# Mutations in a minibinder against a macro domain protein

The target was a macro domain-containing protein from Bacilli.

Target sequence: MLHVVQGDLLESDCTVIAHQCNCFNTMGAGIAKQIKNKYPLAYVMDQQAPYSPMDRLGEVTFAFYDSPPLLIFNLYGQYSYGKGRHTDYNALSNSISKMMRTIQSMPEHVRQEFPFVKVGVPYGLGSGLAGGYWNKVKLILDYYSEEFKIDIFAYKL

Starting binder sequence: MTALEKVLETAIIRERVEVELEDGSIEPVELNLTKDGGLFASRTGIRRASPESKPKPPPATFWFQLLSEFLRRIRKNPEFREKVRRAR

Predicted complex (target, then binder):
């Protein structure tokens, strides 16, 4: 089930966090810039992935931190950036699906390093600077939350 | 300076490990641990499925094998565990 909660995603107890990225490796504004500053390995994984921009759309990359255990997913739900609507709902849906499959693919001994699996996203994922509609993104998040039986928490400041 | 170079400046551990890819091949990589706990792999060789294929990032199983190898070394190797402790 998708849950909307009050709080700062980057100060939360989530063990998996995700945000939407463009396919041009900027991470230059909004929550993406905050993630780049706090978790620079997330940006390195974004930069180092050998995708062309077109092949990146609908994919994911992620970084892992061990202290505390944390997965950070870059969801390629938009091709470009700037003014106007850039969110591609099919691409975002594919990215969320791939993230959920990745979480479920963790070997037992890796999963045991996490105190629990708690997935957090920013409230308004894909809707703020990327220009998508939060009501549509909410439905996509809730669909995959139910499909994979993993709760998703949208953090609203 | 590149984002990779900035992260590598914070690397406190650099260890050569071998990981088994989904196709059964063994890839030698450099395991990097950053001061803030980031686990990163640098390739020590060149690997490509074929010249005609599009390049792809390593699959999730690669990253989980890297993490598994790190955890194994912490658990089973007192010298490695002490090296990590001193570096942090």
């Amino acid at each position: 089930m998708l849950h909307v909660v009050q709080g700062d995603l980057l100060e939360s107890d989530c063990t998996v966090i995700a945000h939407q990225c463009n396919c041009f490796n900027t991470m230059g504004a909004g929550i993406a810039k905050q993630i780049k500053n706090k978790y620079p390995l997330a940006y390195v994984m974004d930069q180092q992935a050998p995708y062309s921009p077109m092949d990146r759309l609908g994919e994911v990359t992620f970084a892992f931190y061990d202290s505390p255990p944390l997965l950070i997913f870059n969801l390629y739900g938009q091709y470009s950036y700037g003014k106007g609507r850039h969110t591609d709902y099919n691409a975002l849906s594919n990215s969320i699906s791939k993230m959920m499959r990745t979480i479920q693919s963790m070997p037992e001994h890796v999963r045991q390093e996490f105190p629990f699996v708690k997935v957090g996203v920013p409230y308004g994922l894909g809707s703020g600077l990327a220009g998508g509609y939060w009501n549509k993104v909410k439905l996509i998040l809730d669909y995959y939350s139910e499909e994979f039986k993993i709760d998703i928490f949208a953090y609203k400041l | 300076m590149t984002a990779l170079e900035k992260v590598l400046e914070t690397a406190i551990i650099r260890e050569r490990v071998e990981v088994e890819l989904e196709d059964g091949s063994i890839e030698p990589v450099e395991l990097n641990l950053t001061k803030d706990g980031g686990l990163f792999a640098s390739r020590t060789g060149i690997r490509r499925a074929s010249p005609e294929s599009k390049p792809k990032p390593p699959p999730a199983t690669f990253w989980f094998q890297l993490l598994s190898e790190f955890l194994r070394r912490i658990r089973k190797n007192p010298e490695f565990r002490e090296k990590v402790r001193r570096a942090r």

All structures and outcomes described here were computed, and remain plausible predictions that no experiment has checked.

1. The first variant had glycine in place of Pro57, a binder loop residue that lay against the target's Pro50 and Tyr51. It ranked higher than the starting design and became the template. Gly57 only grazed those residues, so the contacts did not explain the gain.

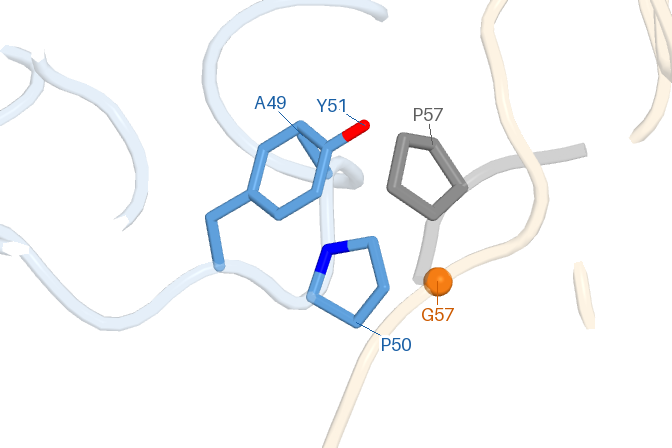
Glycine in place of Pro57 near target Ala49, Pro50 and Tyr51, with the old side chain gray, the new one orange and target residues blue. Here and below, any dashes link polar atoms that lie close in one sampled model; the text follows the consensus of the predictions, so the two can differ.

2. Next came isoleucine in place of Val7, which touched the target's Pro40 and Val44 from the binder's first helix. The ranking was essentially unchanged, and the template was kept. Ile7 met target Leu41 and Val44, suggesting that this nonpolar patch accepted either branched side chain.

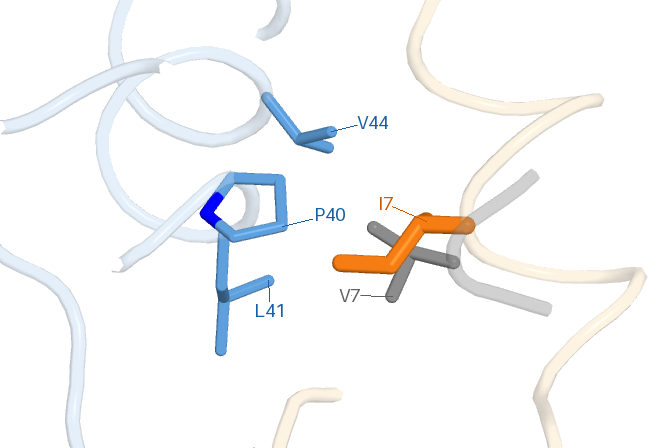
Isoleucine in place of Val7, with target Pro40, Leu41 and Val44.

3. Glycine was put in place of Leu39, a binder strand residue that formed a backbone hydrogen bond with target Phe64 and rested against Phe64 and Asp66. This variant ranked far lower, and no reliable bound arrangement emerged. Glycine removes the hydrophobic side chain and favors strands poorly, so both packing and strand pairing may have suffered.

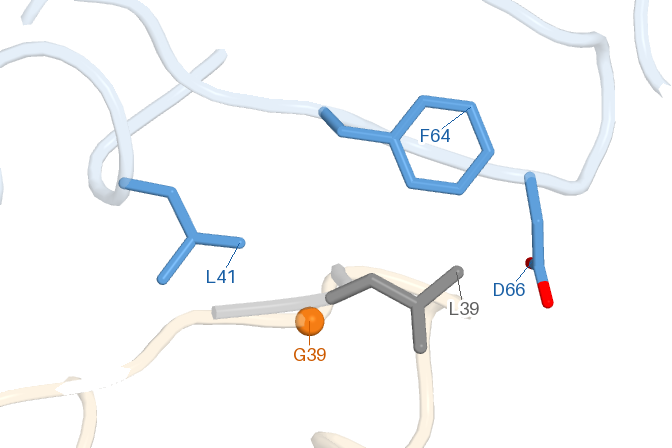
Glycine in place of Leu39, with target Leu41, Phe64 and Asp66.

4. Glutamine in place of Lys56 altered a binder loop residue that only brushed target Pro50. The variant ranked about level with the template and was not kept. Gln56 had no lasting contact with the target, and the lysine had probably contributed little.

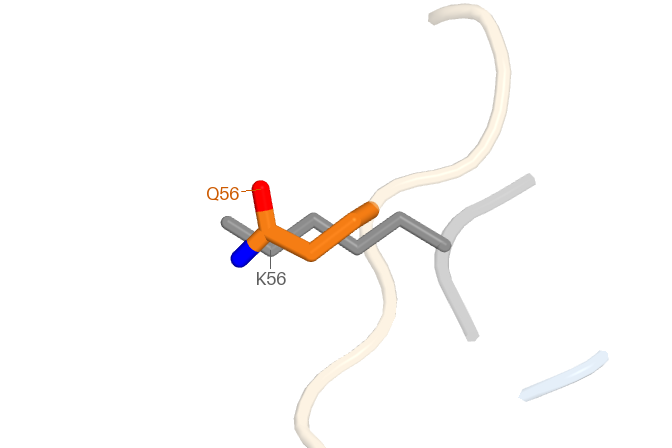
Glutamine in place of Lys56, with the old binder overlaid on the new pose and no target residue near enough to draw.

5. Arginine was tried in place of Ser42, a binder strand residue in marginal contact with target Gln48. The mutation was predicted to destabilize the complex. Arg42 found no steady partner on the target; a long, charged side chain may have been hard to accommodate there.

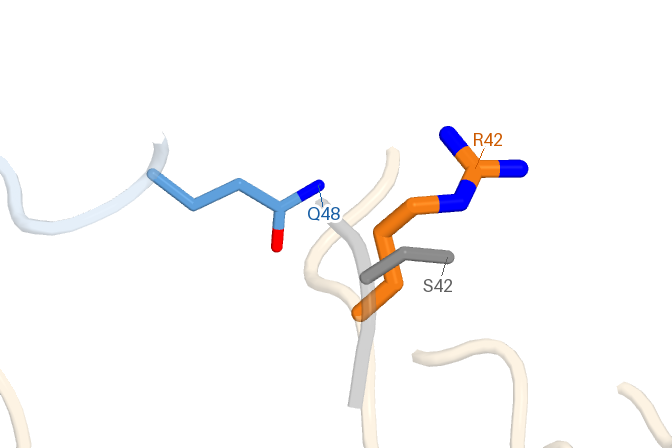
Arginine in place of Ser42, with target Gln48.

6. Alanine in place of Val7 changed the binder side chain that lay on target Pro40 and Val44. The variant ranked much lower. Ala7 scarcely reached target Leu41 and Val44, and the binder's Leu4 also lost contact with Val44. A methyl group was probably too small for a patch that valine and isoleucine both covered.

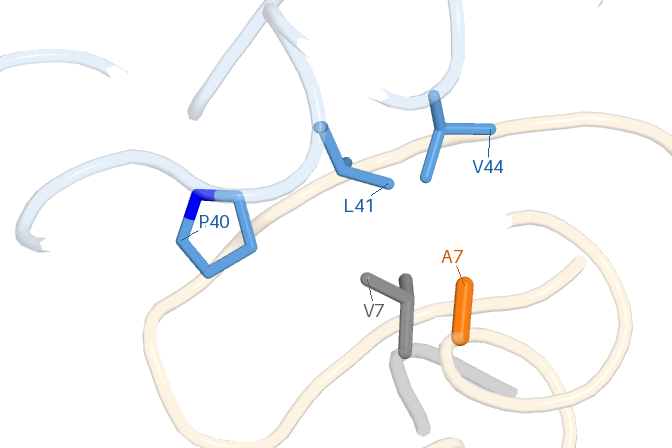
Alanine in place of Val7, with target Pro40, Leu41 and Val44.

7. This variant carried glutamate in place of Arg75, in the binder's second helix. The arginine formed a salt bridge with target Glu113 and hydrogen bonds to Gln112 and His109, including the histidine's backbone. Strong destabilization of the complex was predicted. Glu75 retained none of these interactions. The likely cause was that glutamate cannot replace arginine's hydrogen bond donors and brings a like charge toward Glu113.

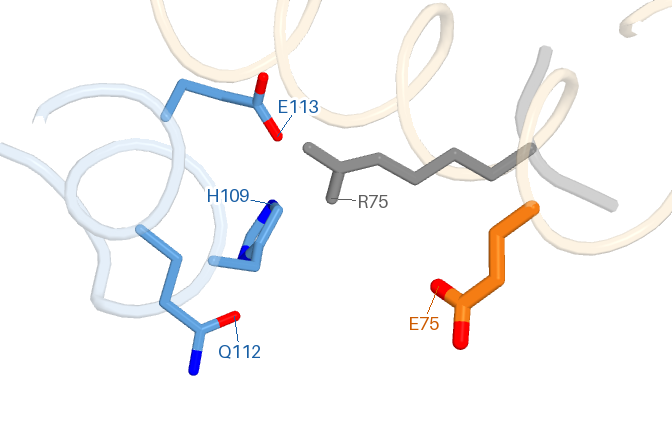
Glutamate in place of Arg75, with target His109, Gln112 and Glu113.

8. Glutamate was placed in the same helix in place of Arg72, which leaned on target His109. The mutation was predicted to stabilize the complex and entered the template. Glu72 still lay against His109, so the contacts offered no clear explanation. A negative charge may have better suited the histidine or the binder's own Arg75, one turn away.

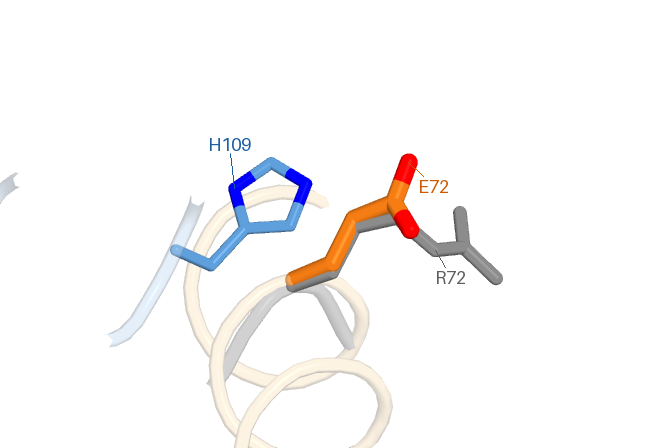
Glutamate in place of Arg72, with target His109.

9. Methionine in place of the binder's Leu71 altered a helix residue that touched target Phe64, His109 and Val110. The ranking hardly moved, and leucine was retained. Met71 kept Phe64 and Val110 while exchanging His109 for Glu113. Its flexible, nonpolar chain could presumably adapt to the space that leucine filled.

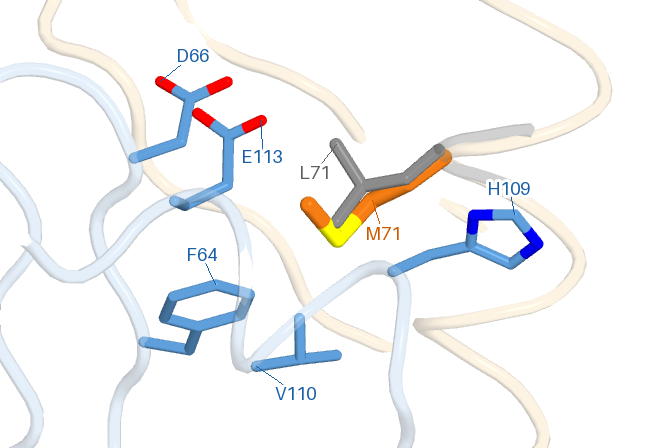
Methionine in place of binder Leu71, with target Phe64, Asp66, His109, Val110 and Glu113.

10. Phenylalanine was then tried in place of the binder's Leu71, again at the contact with target Phe64, His109 and Val110. This variant ranked far below the template. The binder shifted, Phe71 touched target Phe64 and Glu113, and the binder's own Phe64 lost target Phe62 and Leu71. The rigid ring apparently did not fit where either aliphatic chain had.

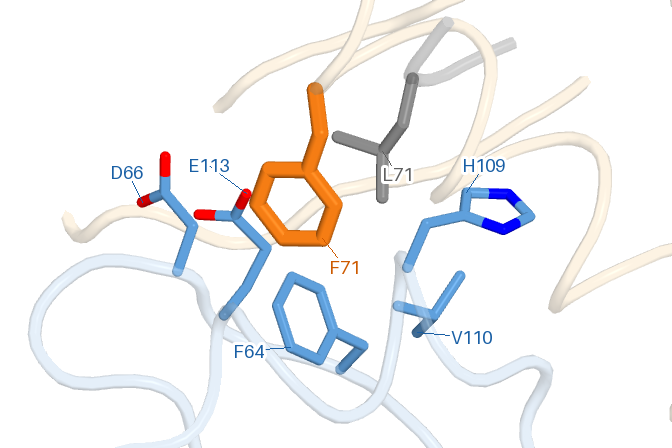
Phenylalanine in place of binder Leu71, with target Phe64, Asp66, His109, Val110 and Glu113.

11. Phenylalanine in place of Leu39 changed the binder strand residue that paired with target Phe64 and also touched Asp66. The mutation was predicted to destabilize the complex greatly. Phe39 preserved the backbone hydrogen bond and both packing partners, so its contacts did not account for the loss. Together with the glycine variant, this suggested a site sensitive to side-chain size and shape.

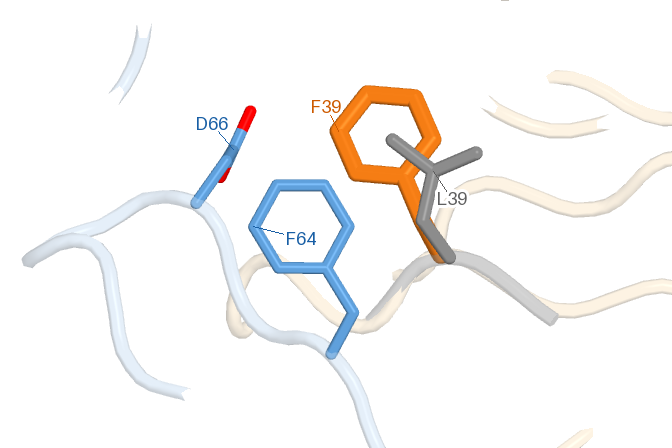
Phenylalanine in place of Leu39, with target Phe64 and Asp66.

12. Asparagine was introduced in place of Gly37, whose backbone hydrogen-bonded to that of target Asp66 from the same binder strand. The variant ranked much lower. Asn37 kept that bond, lay against Asp66 and added a hydrogen bond to the backbone of target Ser67. Elsewhere, some contacts formed, but the binder's Phe40, Phe64 and Ser68 lost target Met45, Leu71 and Pro107, respectively. Making room for a side chain may have disturbed the wider fit.

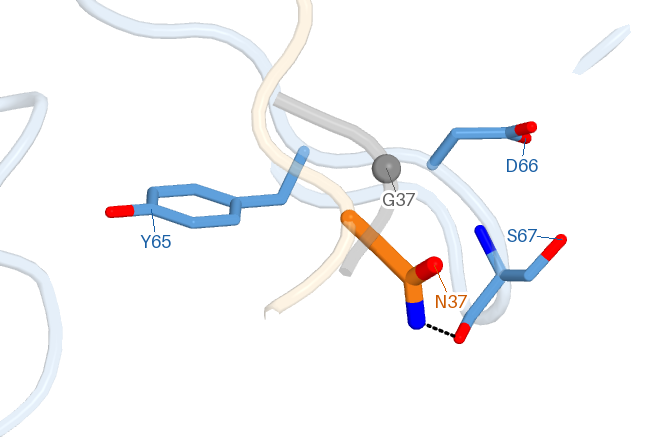
Asparagine in place of Gly37, with target Tyr65, Asp66 and Ser67.

13. Alanine in place of Gly57 added a methyl group where the binder loop lightly touched target Pro50 and Tyr51. The result ranked far lower than the template. Ala57 made fuller contact with both residues, while the binder's Ala60 moved from target Phe62 to Thr102. Proline had touched the same pair, and the contacts left the size of this penalty unexplained.

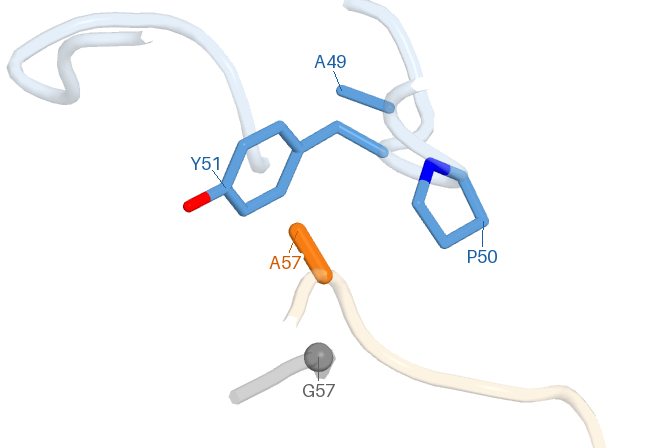
Alanine in place of Gly57, with target Ala49, Pro50 and Tyr51.

14. Phenylalanine was put in place of Pro28, which lay in the binder's second strand without steady target contact. The variant ranked higher and became the template. Phe28 also stayed clear of the target. Elsewhere, the binder's Trp63 gained target Phe62, its Phe64 exchanged target Pro107 and Val110 for target Phe64, and its Ser68 gained a backbone hydrogen bond to target His109. The benefit was probably indirect: proline lacks a backbone NH, and replacing it may have regularized the binder's sheet.

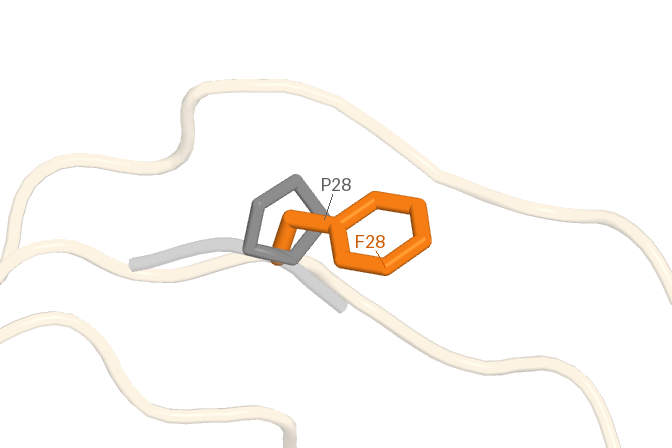
Phenylalanine in place of Pro28, with no target residue near enough to draw.

15. Proline in place of Gly57 restored the binder's original residue where glycine now just grazed target Tyr51. The ranking stayed about the same, and glycine was retained. Pro57 again lay against target Pro50 and Tyr51. Glycine's earlier advantage thus seemed to depend on the rest of the binder, and contact with this pair did not track the outcome.

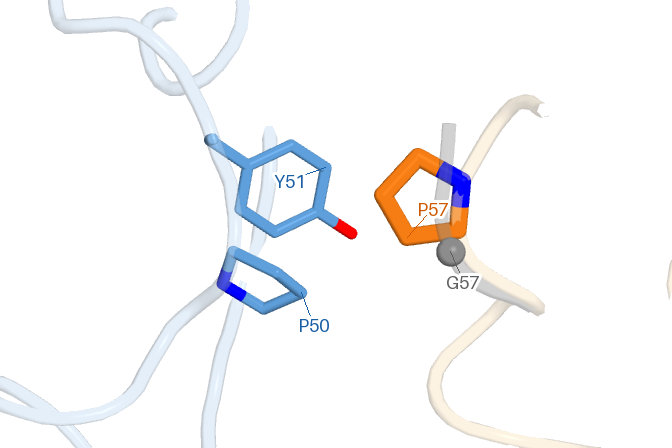
Proline in place of Gly57, with target Pro50 and Tyr51.

16. Leucine in place of Ile46 changed a binder strand residue with no persistent target contact. No appreciable change in stability was predicted, and the template stood. Leu46 likewise made no steady contact, as might be expected of a conservative exchange outside the main interface.

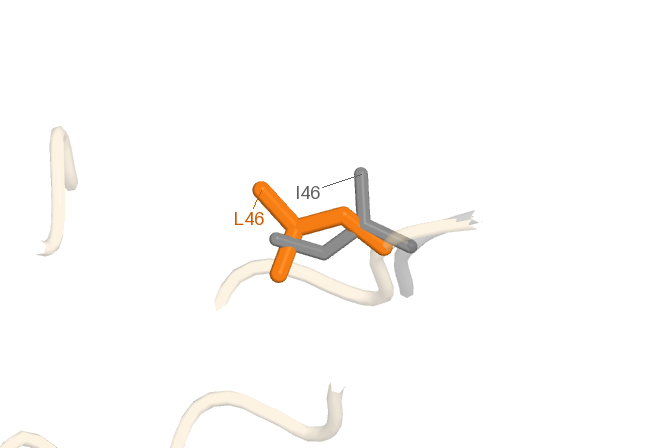
Leucine in place of Ile46, with no target residue near enough to draw.

The best design was variant 14, carrying Phe28, Gly57 and Glu72. It ranked far higher than the starting design, and its interface was predicted with confidence.

Final binder sequence: MTALEKVLETAIIRERVEVELEDGSIEFVELNLTKDGGLFASRTGIRRASPESKPKGPPATFWFQLLSEFLERIRKNPEFREKVRRAR

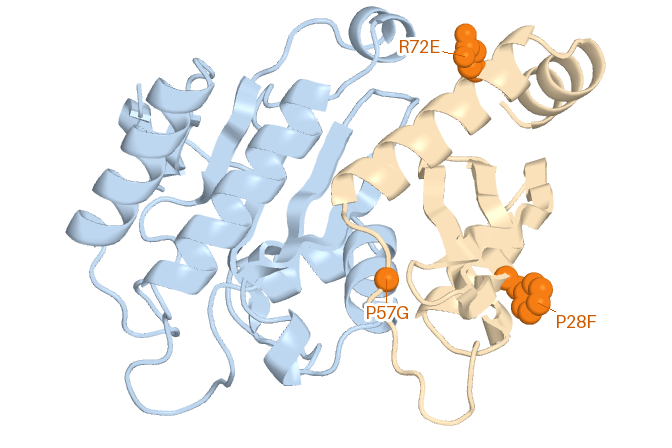
The final complex, with the target pale blue, the binder pale orange and side chains that differ from the start as orange spheres.

The predictions favored a binder that paired a strand with the target's backbone at Phe64 and Asp66, using glycine at binder position 37 and leucine at 39. They favored valine or isoleucine at binder position 7, against target Val44, and leucine or methionine at 71. Arginine was preferred at 75, where it formed salt bridges with target Asp66 and Glu113 in the final model. The binder's Trp63, Phe64 and Leu67 covered the hydrophobic surface around target Phe62 and Phe64, although none was varied.

Among the binder's other positions, the predictions preferred glutamate at 72, phenylalanine at 28, and glycine or, in the final background, proline at 57. They disfavored alanine at 7 or 57, asparagine at 37, glycine at 39, phenylalanine at 39 or 71, arginine at 42 and glutamate at 75. Overall, they favored closely fitted side chains and complementary charge over simply adding contacts.